# Fitting a minibinder to a Reichenbachiella receiver domain

An aspartate projected from a helix of the target, placing a negative charge beside a patch of nonpolar side chains. The target was a response regulator receiver domain-containing protein from Reichenbachiella, and its partner was a helical minibinder of 83 residues.

Target sequence: MKYSCVCIDDDKMFNEILEQYIKRVDFLEFGGAFSNPIEGVMAIDKLKPDILFLDVDMPEISGFTTIDALEHRPIIIMVSSHYEHERELIKAGAAKFVMKPIASPDHLSQIVKEVLAEQEV

Starting binder: MTEEEKEELKEAASLAVILMRRLKKYAEAPEEERQAILDELWEEGQKFFSKVGISIPRPKNSEDFAENMEKAKELVERLLAKQ

Folding the sequences together gives this model.
Amino acid sequence: MKYSCVCIDDDKMFNEILEQYIKRVDFLEFGGAFSNPIEGVMAIDKLKPDILFLDVDMPEISGFTTIDALEHRPIIIMVSSHYEHERELIKAGAAKFVMKPIASPDHLSQIVKEVLAEQEV
Amino acid sequence: MTEEEKEELKEAASLAVILMRRLKKYAEAPEEERQAILDELWEEGQKFFSKVGISIPRPKNSEDFAENMEKAKELVERLLAKQ
């Protein structure tokens, strides 16, 4: 069984790198990447991913607006170049906050394993 | 209109949906929290809508904001239909 992953980040290079890392982690499946958060939120209604990697600082709408607008609620992993707002984003519904960069497929695998372990009752 | 202009108009309609989803989530929140959310939604909305030539006024309350979003969506639909 694989967890489907979607990425929303206005940095297209980051999206491409994360896609390649996801494809190298055997329990993950790439579901799509969006550099426009408006498009991304609407696509999640259809794609219904298991995991969302969501950038904090996007110009069109904030990460907070993005989280609140999701009707299908994936496991949300925030990804940021800055640690600001971590507590507020966790309160808003993010499962985890991760500093950029994600250094390797193994680093990505560890992040997701930690998040999945934290989801148990 | 160009395909790029059409895409921006479709995004404006999607943005109106997105902002209303967030507003609805706070319908039962305390007044101060609702007002803070309303201010954020207006600021995000007016930045994007102004890019596509749509002016939205600062809302007096949540119902006013909802009406403004519906009007924005209707305008977008009419502009797209003129092709």

All structures and binding changes described here were computed, not measured in the laboratory.

In the starting model, that aspartate, target D68, met R22, K25 and Y26 of the binder's first helix. On the same helix, I18 lay against the nonpolar patch, and R21 paired with target D45 and E71. The binder's second helix contributed E44 and F48.

Each mutant was made from, and compared with, the current lead, meaning the best design up to that point. Below, residues belong to the binder unless identified as the target's.

## 1. R22->N and Y26->I

Of the two, the starting design and this mutant, the better predicted binder was the starting design. N22 still touched target T65 and D68 but lost arginine's salt bridge to D68, while I26 gave up tyrosine's hydrogen bond. The K25 salt bridge also disappeared. Weaker polar pairing around the aspartate plausibly explained the decline.

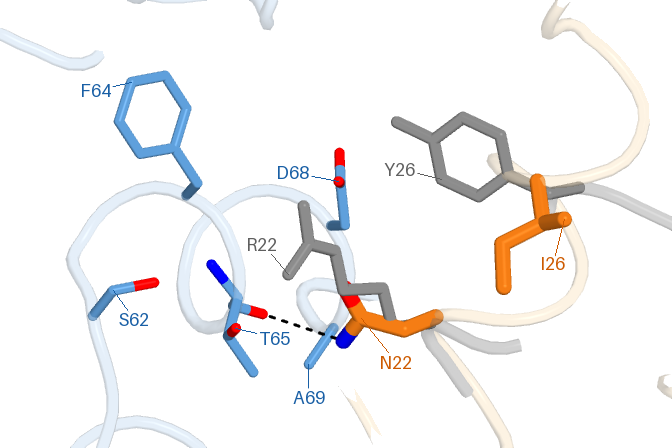
R22->N and Y26->I near target F64, T65 and D68, with old side chains gray, new ones orange and target residues blue. In every panel, a dashed line is a polar contact in that particular model; the description keeps to bonds found in a majority of the models.

## 2. I18->T and K25->Q

Computed against the current lead, this pair was strongly negative for binding. I18 had nestled among target I38, V41, M42, I61 and A69, and K25 had paired with target D68. The mutant could not be placed reliably. Small, polar threonine probably suited the nonpolar patch poorly, although the lost lysine charge may have contributed.

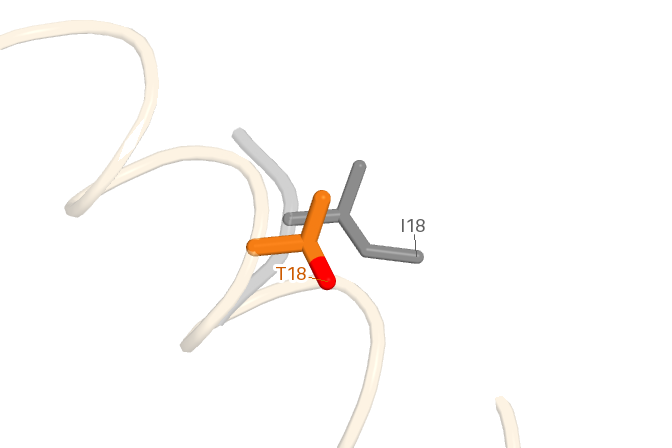
I18->T, with the old binder laid onto the new pose and no target residue near enough to draw.

## 3. K25->R and I54->V

Under these mutations, predicted affinity fell steeply. K25 had bridged to target D68 close to the positive target R73, whereas I54, in a loop, had made no steady contact. No dependable binding arrangement emerged, and the old contacts did not explain why two conservative changes cost so much.

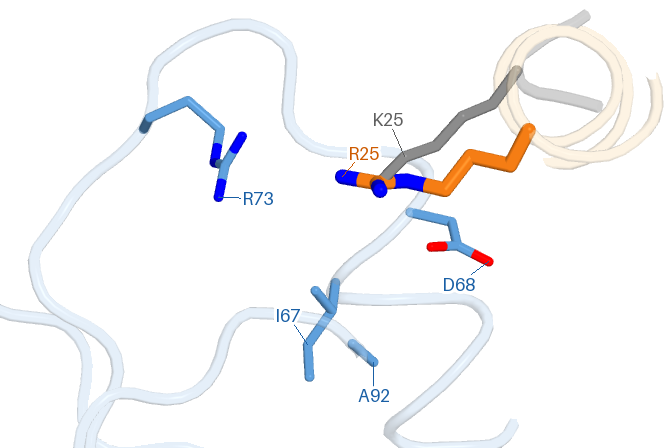
K25->R beside target I67, D68 and R73.

## 4. R22->I and E44->V

This set roughly matched the current lead in predicted binding and was not adopted. R22 had formed a salt bridge with target D68, and E44 had hydrogen-bonded to target S62 and T65. Now I22 rested on target D68 and A69, V44 touched target I61, and K25 traded its salt bridge for hydrogen bonds to the target backbone. The new contacts apparently offset the lost ones.

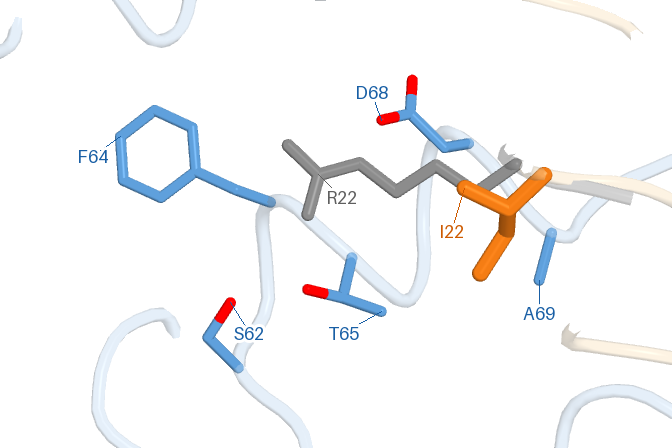
R22->I near target T65, D68 and A69.

## 5. S14->Y and R22->Y

Between this mutant and the current lead, the prediction favored the lead by far. S14 had lain against target M42, and R22 against target F64, T65 and D68. The aromatic rings may have been too bulky there, but the mutant's position was too uncertain to show this.

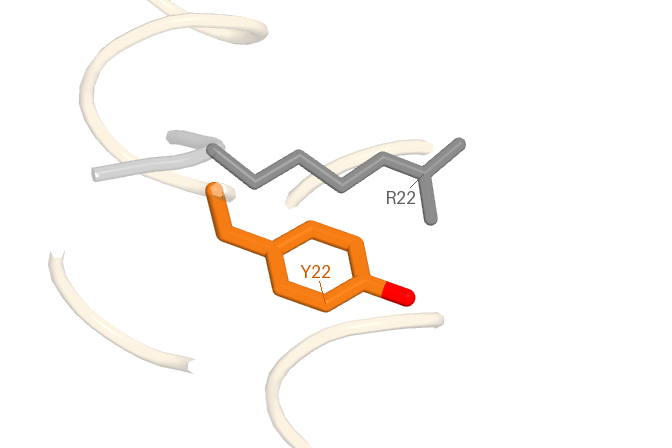
R22->Y, with the old binder superimposed on the new pose and no target residue within drawing range.

## 6. I18->F and R22->N

The computed effect on binding was heavily negative, and no trustworthy complex was obtained. N22 had already appeared in the milder decline of mutant 1, which cast suspicion on F18. A rigid ring might not have fitted where isoleucine met target V41, M42 and A69, suggesting that shape mattered as well as hydrophobicity.

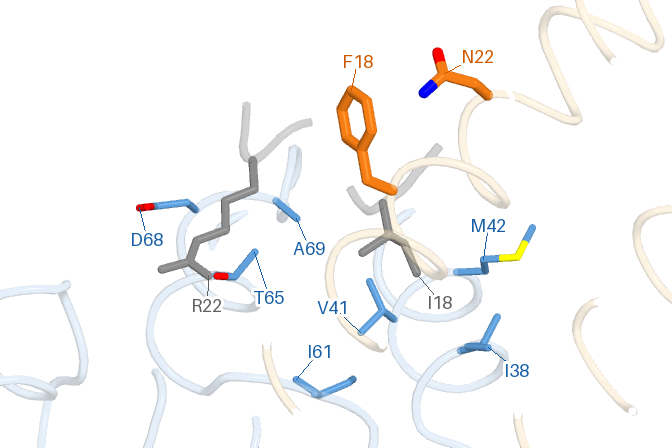
I18->F and R22->N among target I38, V41, M42, T65 and D68.

## 7. E44->H and F48->M

With these mutations, expected affinity dropped sharply. E44 had hydrogen-bonded to target S62 and T65, and F48 had covered target I38. Changing both may have loosened the second helix's hold, although the new contacts could not be assigned with confidence.

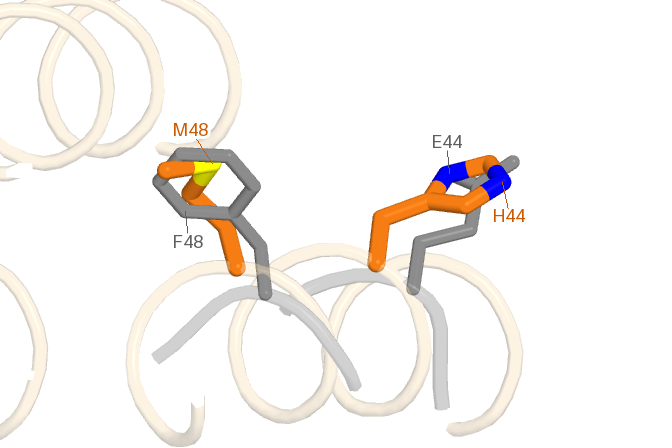
E44->H and F48->M, with the old binder laid onto the new pose and no target residue close enough to show.

## 8. E11->L and K82->A

This pair outperformed the starting design in predicted binding, and the mutant became the current lead. E11 had offered a hydrogen bond to target N36, whereas L11 lay against target N36, I38 and E39. E44 also gained contact with target I61, and F48 with target E60.

Leucine plausibly helped by extending the nonpolar face and removing a negative charge near target E39. Position 82, in the third helix, had no steady target contact before or after, but a contribution from it could not be excluded.

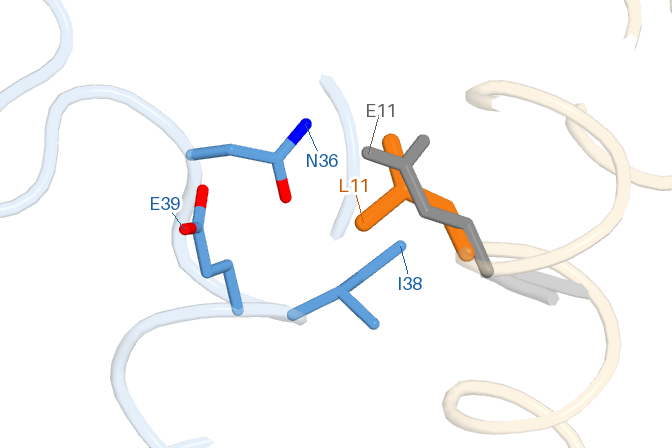
E11->L beside target N36, I38 and E39.

## 9. R21->M and K47->T

Of the two designs, the current lead was by far the better predicted binder. R21 had formed salt bridges with target D45 and E71 and a hydrogen bond to the backbone of target A69, while K47 had only grazed target P59. The mutant found no reliable placement. Methionine lacks arginine's charge and hydrogen-bond donors, making it the likelier cause.

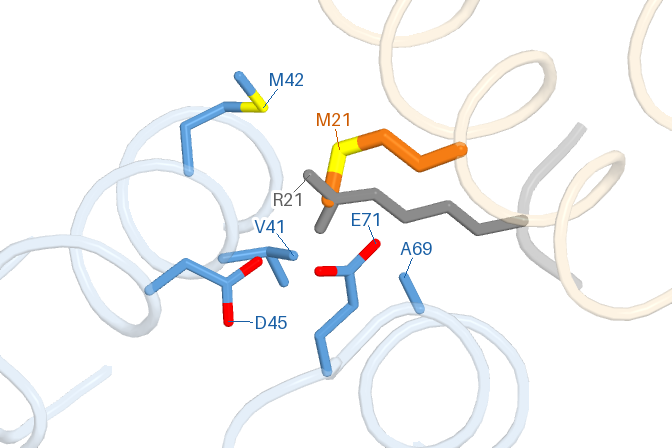
R21->M near target D45, A69 and E71.

## 10. R21->H and E44->V

Computed against the current lead, these mutations were severely unfavorable for binding and left the interface unresolved. V44 had been tolerated in mutant 4, albeit with a different partner. Suspicion therefore fell on histidine, which is shorter than arginine and mostly neutral, and so was unlikely to span target D45 and E71.

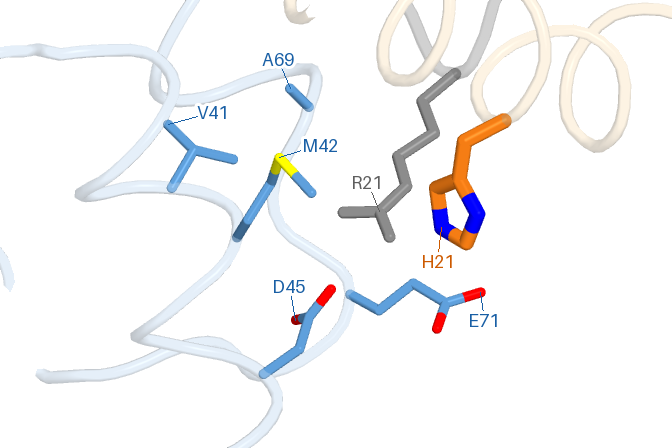
R21->H near target M42, D45 and E71.

## 11. R22->L and E44->Q

Under this pair, modelled affinity went down. L22 touched target T65, D68 and A69 without arginine's polar bonds, and Q44 kept none of glutamate's steady contacts. I18 and R21 also stopped packing against target A69. Here, unlike in mutant 4, position 44 supplied no nonpolar contact, which may have left the losses uncompensated.

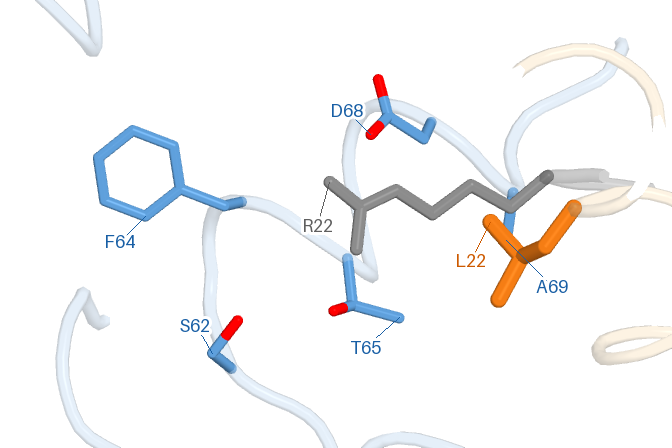
R22->L beside target T65, D68 and A69.

## 12. V17->F and R22->W

This set fell far short of the current lead in predicted binding. V17 had adjoined target M42 in the starting model, and R22 had paired with target D68. The new arrangement was uncertain, but, as in mutant 5, large rings may have crowded the first helix off the surface.

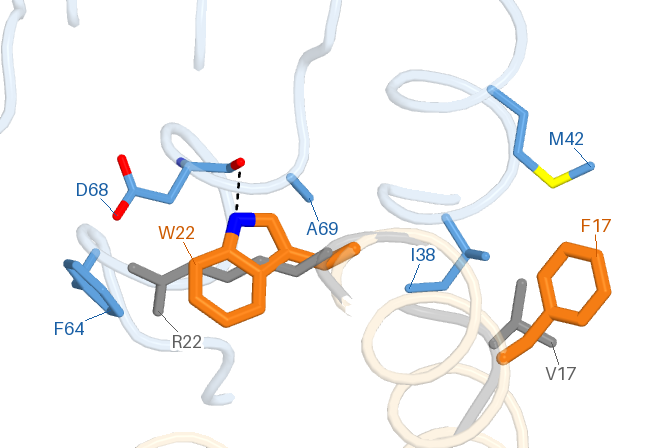
V17->F and R22->W with target M42, F64 and D68, the old binder laid onto the new pose.

## 13. R21->I and R22->S

Between the current lead and this mutant, the lead was expected to bind much better. The mutations removed the arginines that had paired with target D45, E71 and D68, and no credible docking remained. Lost charge complementarity was a reasonable inference, consistent with the earlier replacements of R21.

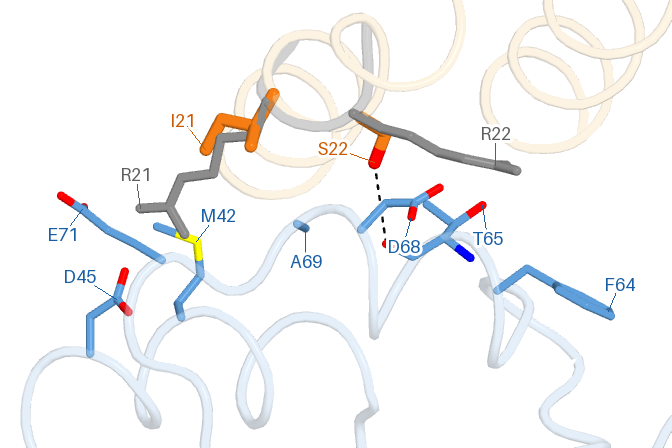
R21->I and R22->S near target D45, T65, D68 and E71.

## 14. L11->F and K25->E

The computed outcome was strongly negative for binding, with the binder's placement in doubt. Glutamate put a negative charge where lysine had paired with target D68, while phenylalanine added bulk where leucine had fitted against target N36, I38 and E39. Repulsion, crowding or both could have been responsible.

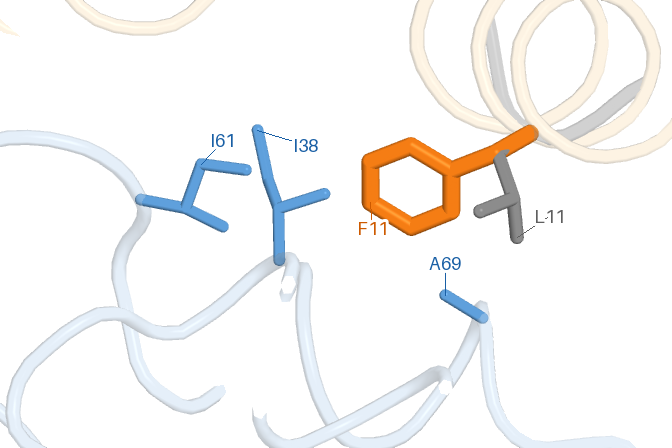
L11->F with target I38, I61 and A69, the old binder superimposed on the new pose.

## 15. Y26->N and L75->E

Under these mutations, predicted affinity went up, and both joined L11 and A82 in the current lead. N26 kept a hydrogen bond to target D68 but shed tyrosine's packing against it. Position 75, in the third helix, made no steady target contact in either form. A compact amide apparently sufficed at position 26, but the contacts did not explain the gain, and neither mutation could be credited alone.

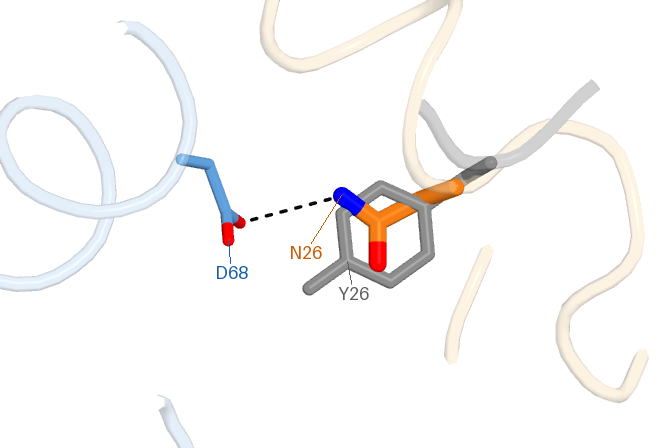
Y26->N beside target D68.

## 16. N26->F and E44->A

This pair greatly underperformed the current lead in modelled binding. F26 lost the hydrogen bond to target D68. A44 merely brushed target E60, giving up glutamate's contacts with target I61, S62 and T65. R22 also lost its contact with target F64 and its hydrogen bond to target T65. A gained contact between V17 and target M42 seemed too little to repay losses on both helices.

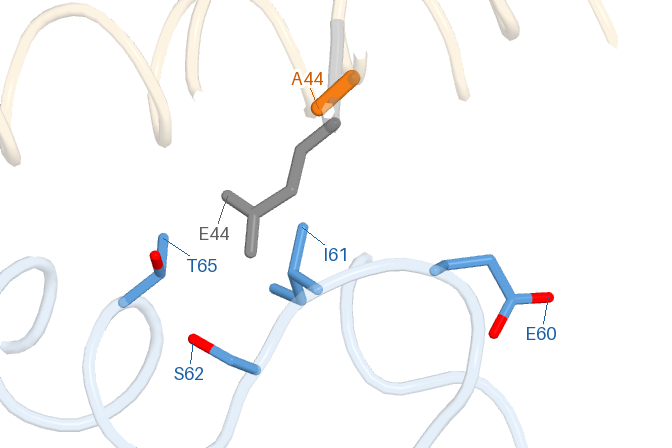
E44->A near target E60, I61, S62 and T65.

## 17. I18->V and E44->S

Of the two, the current lead remained the better predicted binder. Valine, one carbon smaller than isoleucine, still touched target V41 and A69 but no longer reached target I38, M42 or I61. S44 only skimmed target E60 and I61. Although V17 gained contact with target M42 and E40 bonded to target T65, the shorter side chains probably left the interface underfilled.

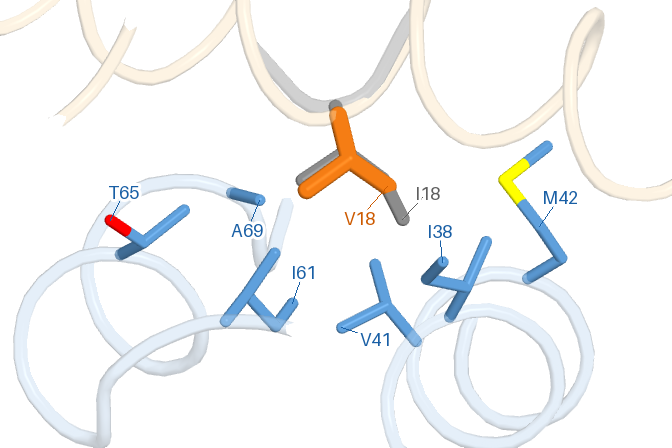
I18->V among target I38, V41, M42, I61 and A69.

## 18. K25->R and S55->E

This set stood about level with the current lead in predicted binding and was not kept. R25 exchanged lysine's salt bridge for hydrogen bonds to the backbone of target D68 and L70, while remaining near target R73. Loop position 55 made no steady contact either way. The tolerance of arginine here suggested that I54->V had harmed mutant 3, perhaps through the binder's own fold, although the backgrounds differed.

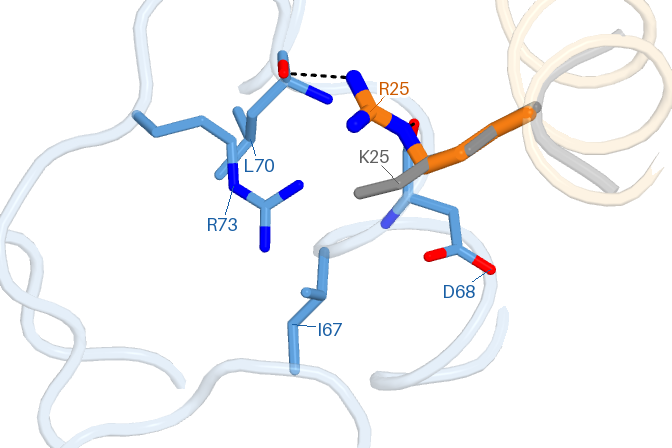
K25->R beside target D68, L70 and R73.

## The final design

The best design overall was mutant 15, which carried E11->L, Y26->N, L75->E and K82->A. Its predicted binding was far better than that of the starting design, and its interface was modelled with confidence.

Final sequence: MTEEEKEELKLAASLAVILMRRLKKNAEAPEEERQAILDELWEEGQKFFSKVGISIPRPKNSEDFAENMEKAKEEVERLLAAQ

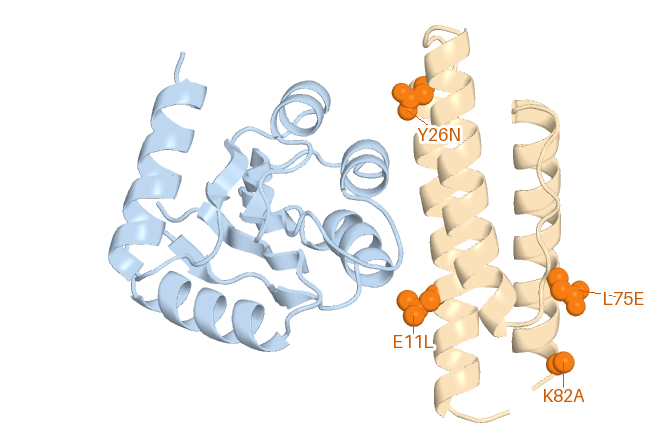
The final complex, with the target pale blue, the binder pale orange and side chains that differ from the start as orange spheres.

## What this target wanted from a binder

Because mutations came in pairs, the preferences at single positions remained inferences. The predictions favored a first helix with medium-sized aliphatic side chains: I18 in the patch formed by target I38, V41, M42, I61 and A69, and L11 against target N36, I38 and E39, with S14 and L15 between them.

Along the acidic edge, they favored R21 spanning target D45 and E71, and R22, a positive residue at 25 and a hydrogen-bond donor such as N26 around target D68. On the second helix, they favored F48 against target I38 and E60, and E44 bonded to target S62 and T65. Nonpolar I22 and V44 together were a tolerated alternative.

The changes to avoid, judged by the designs predicted to bind worse, were replacing R21, shrinking or enlarging I18, and introducing aromatic rings at 11, 14, 17 or 22. The same caution applied to a neutral or acidic residue at 25, a side chain unable to hydrogen-bond at 26, and one at 44 that lost its hold on the target.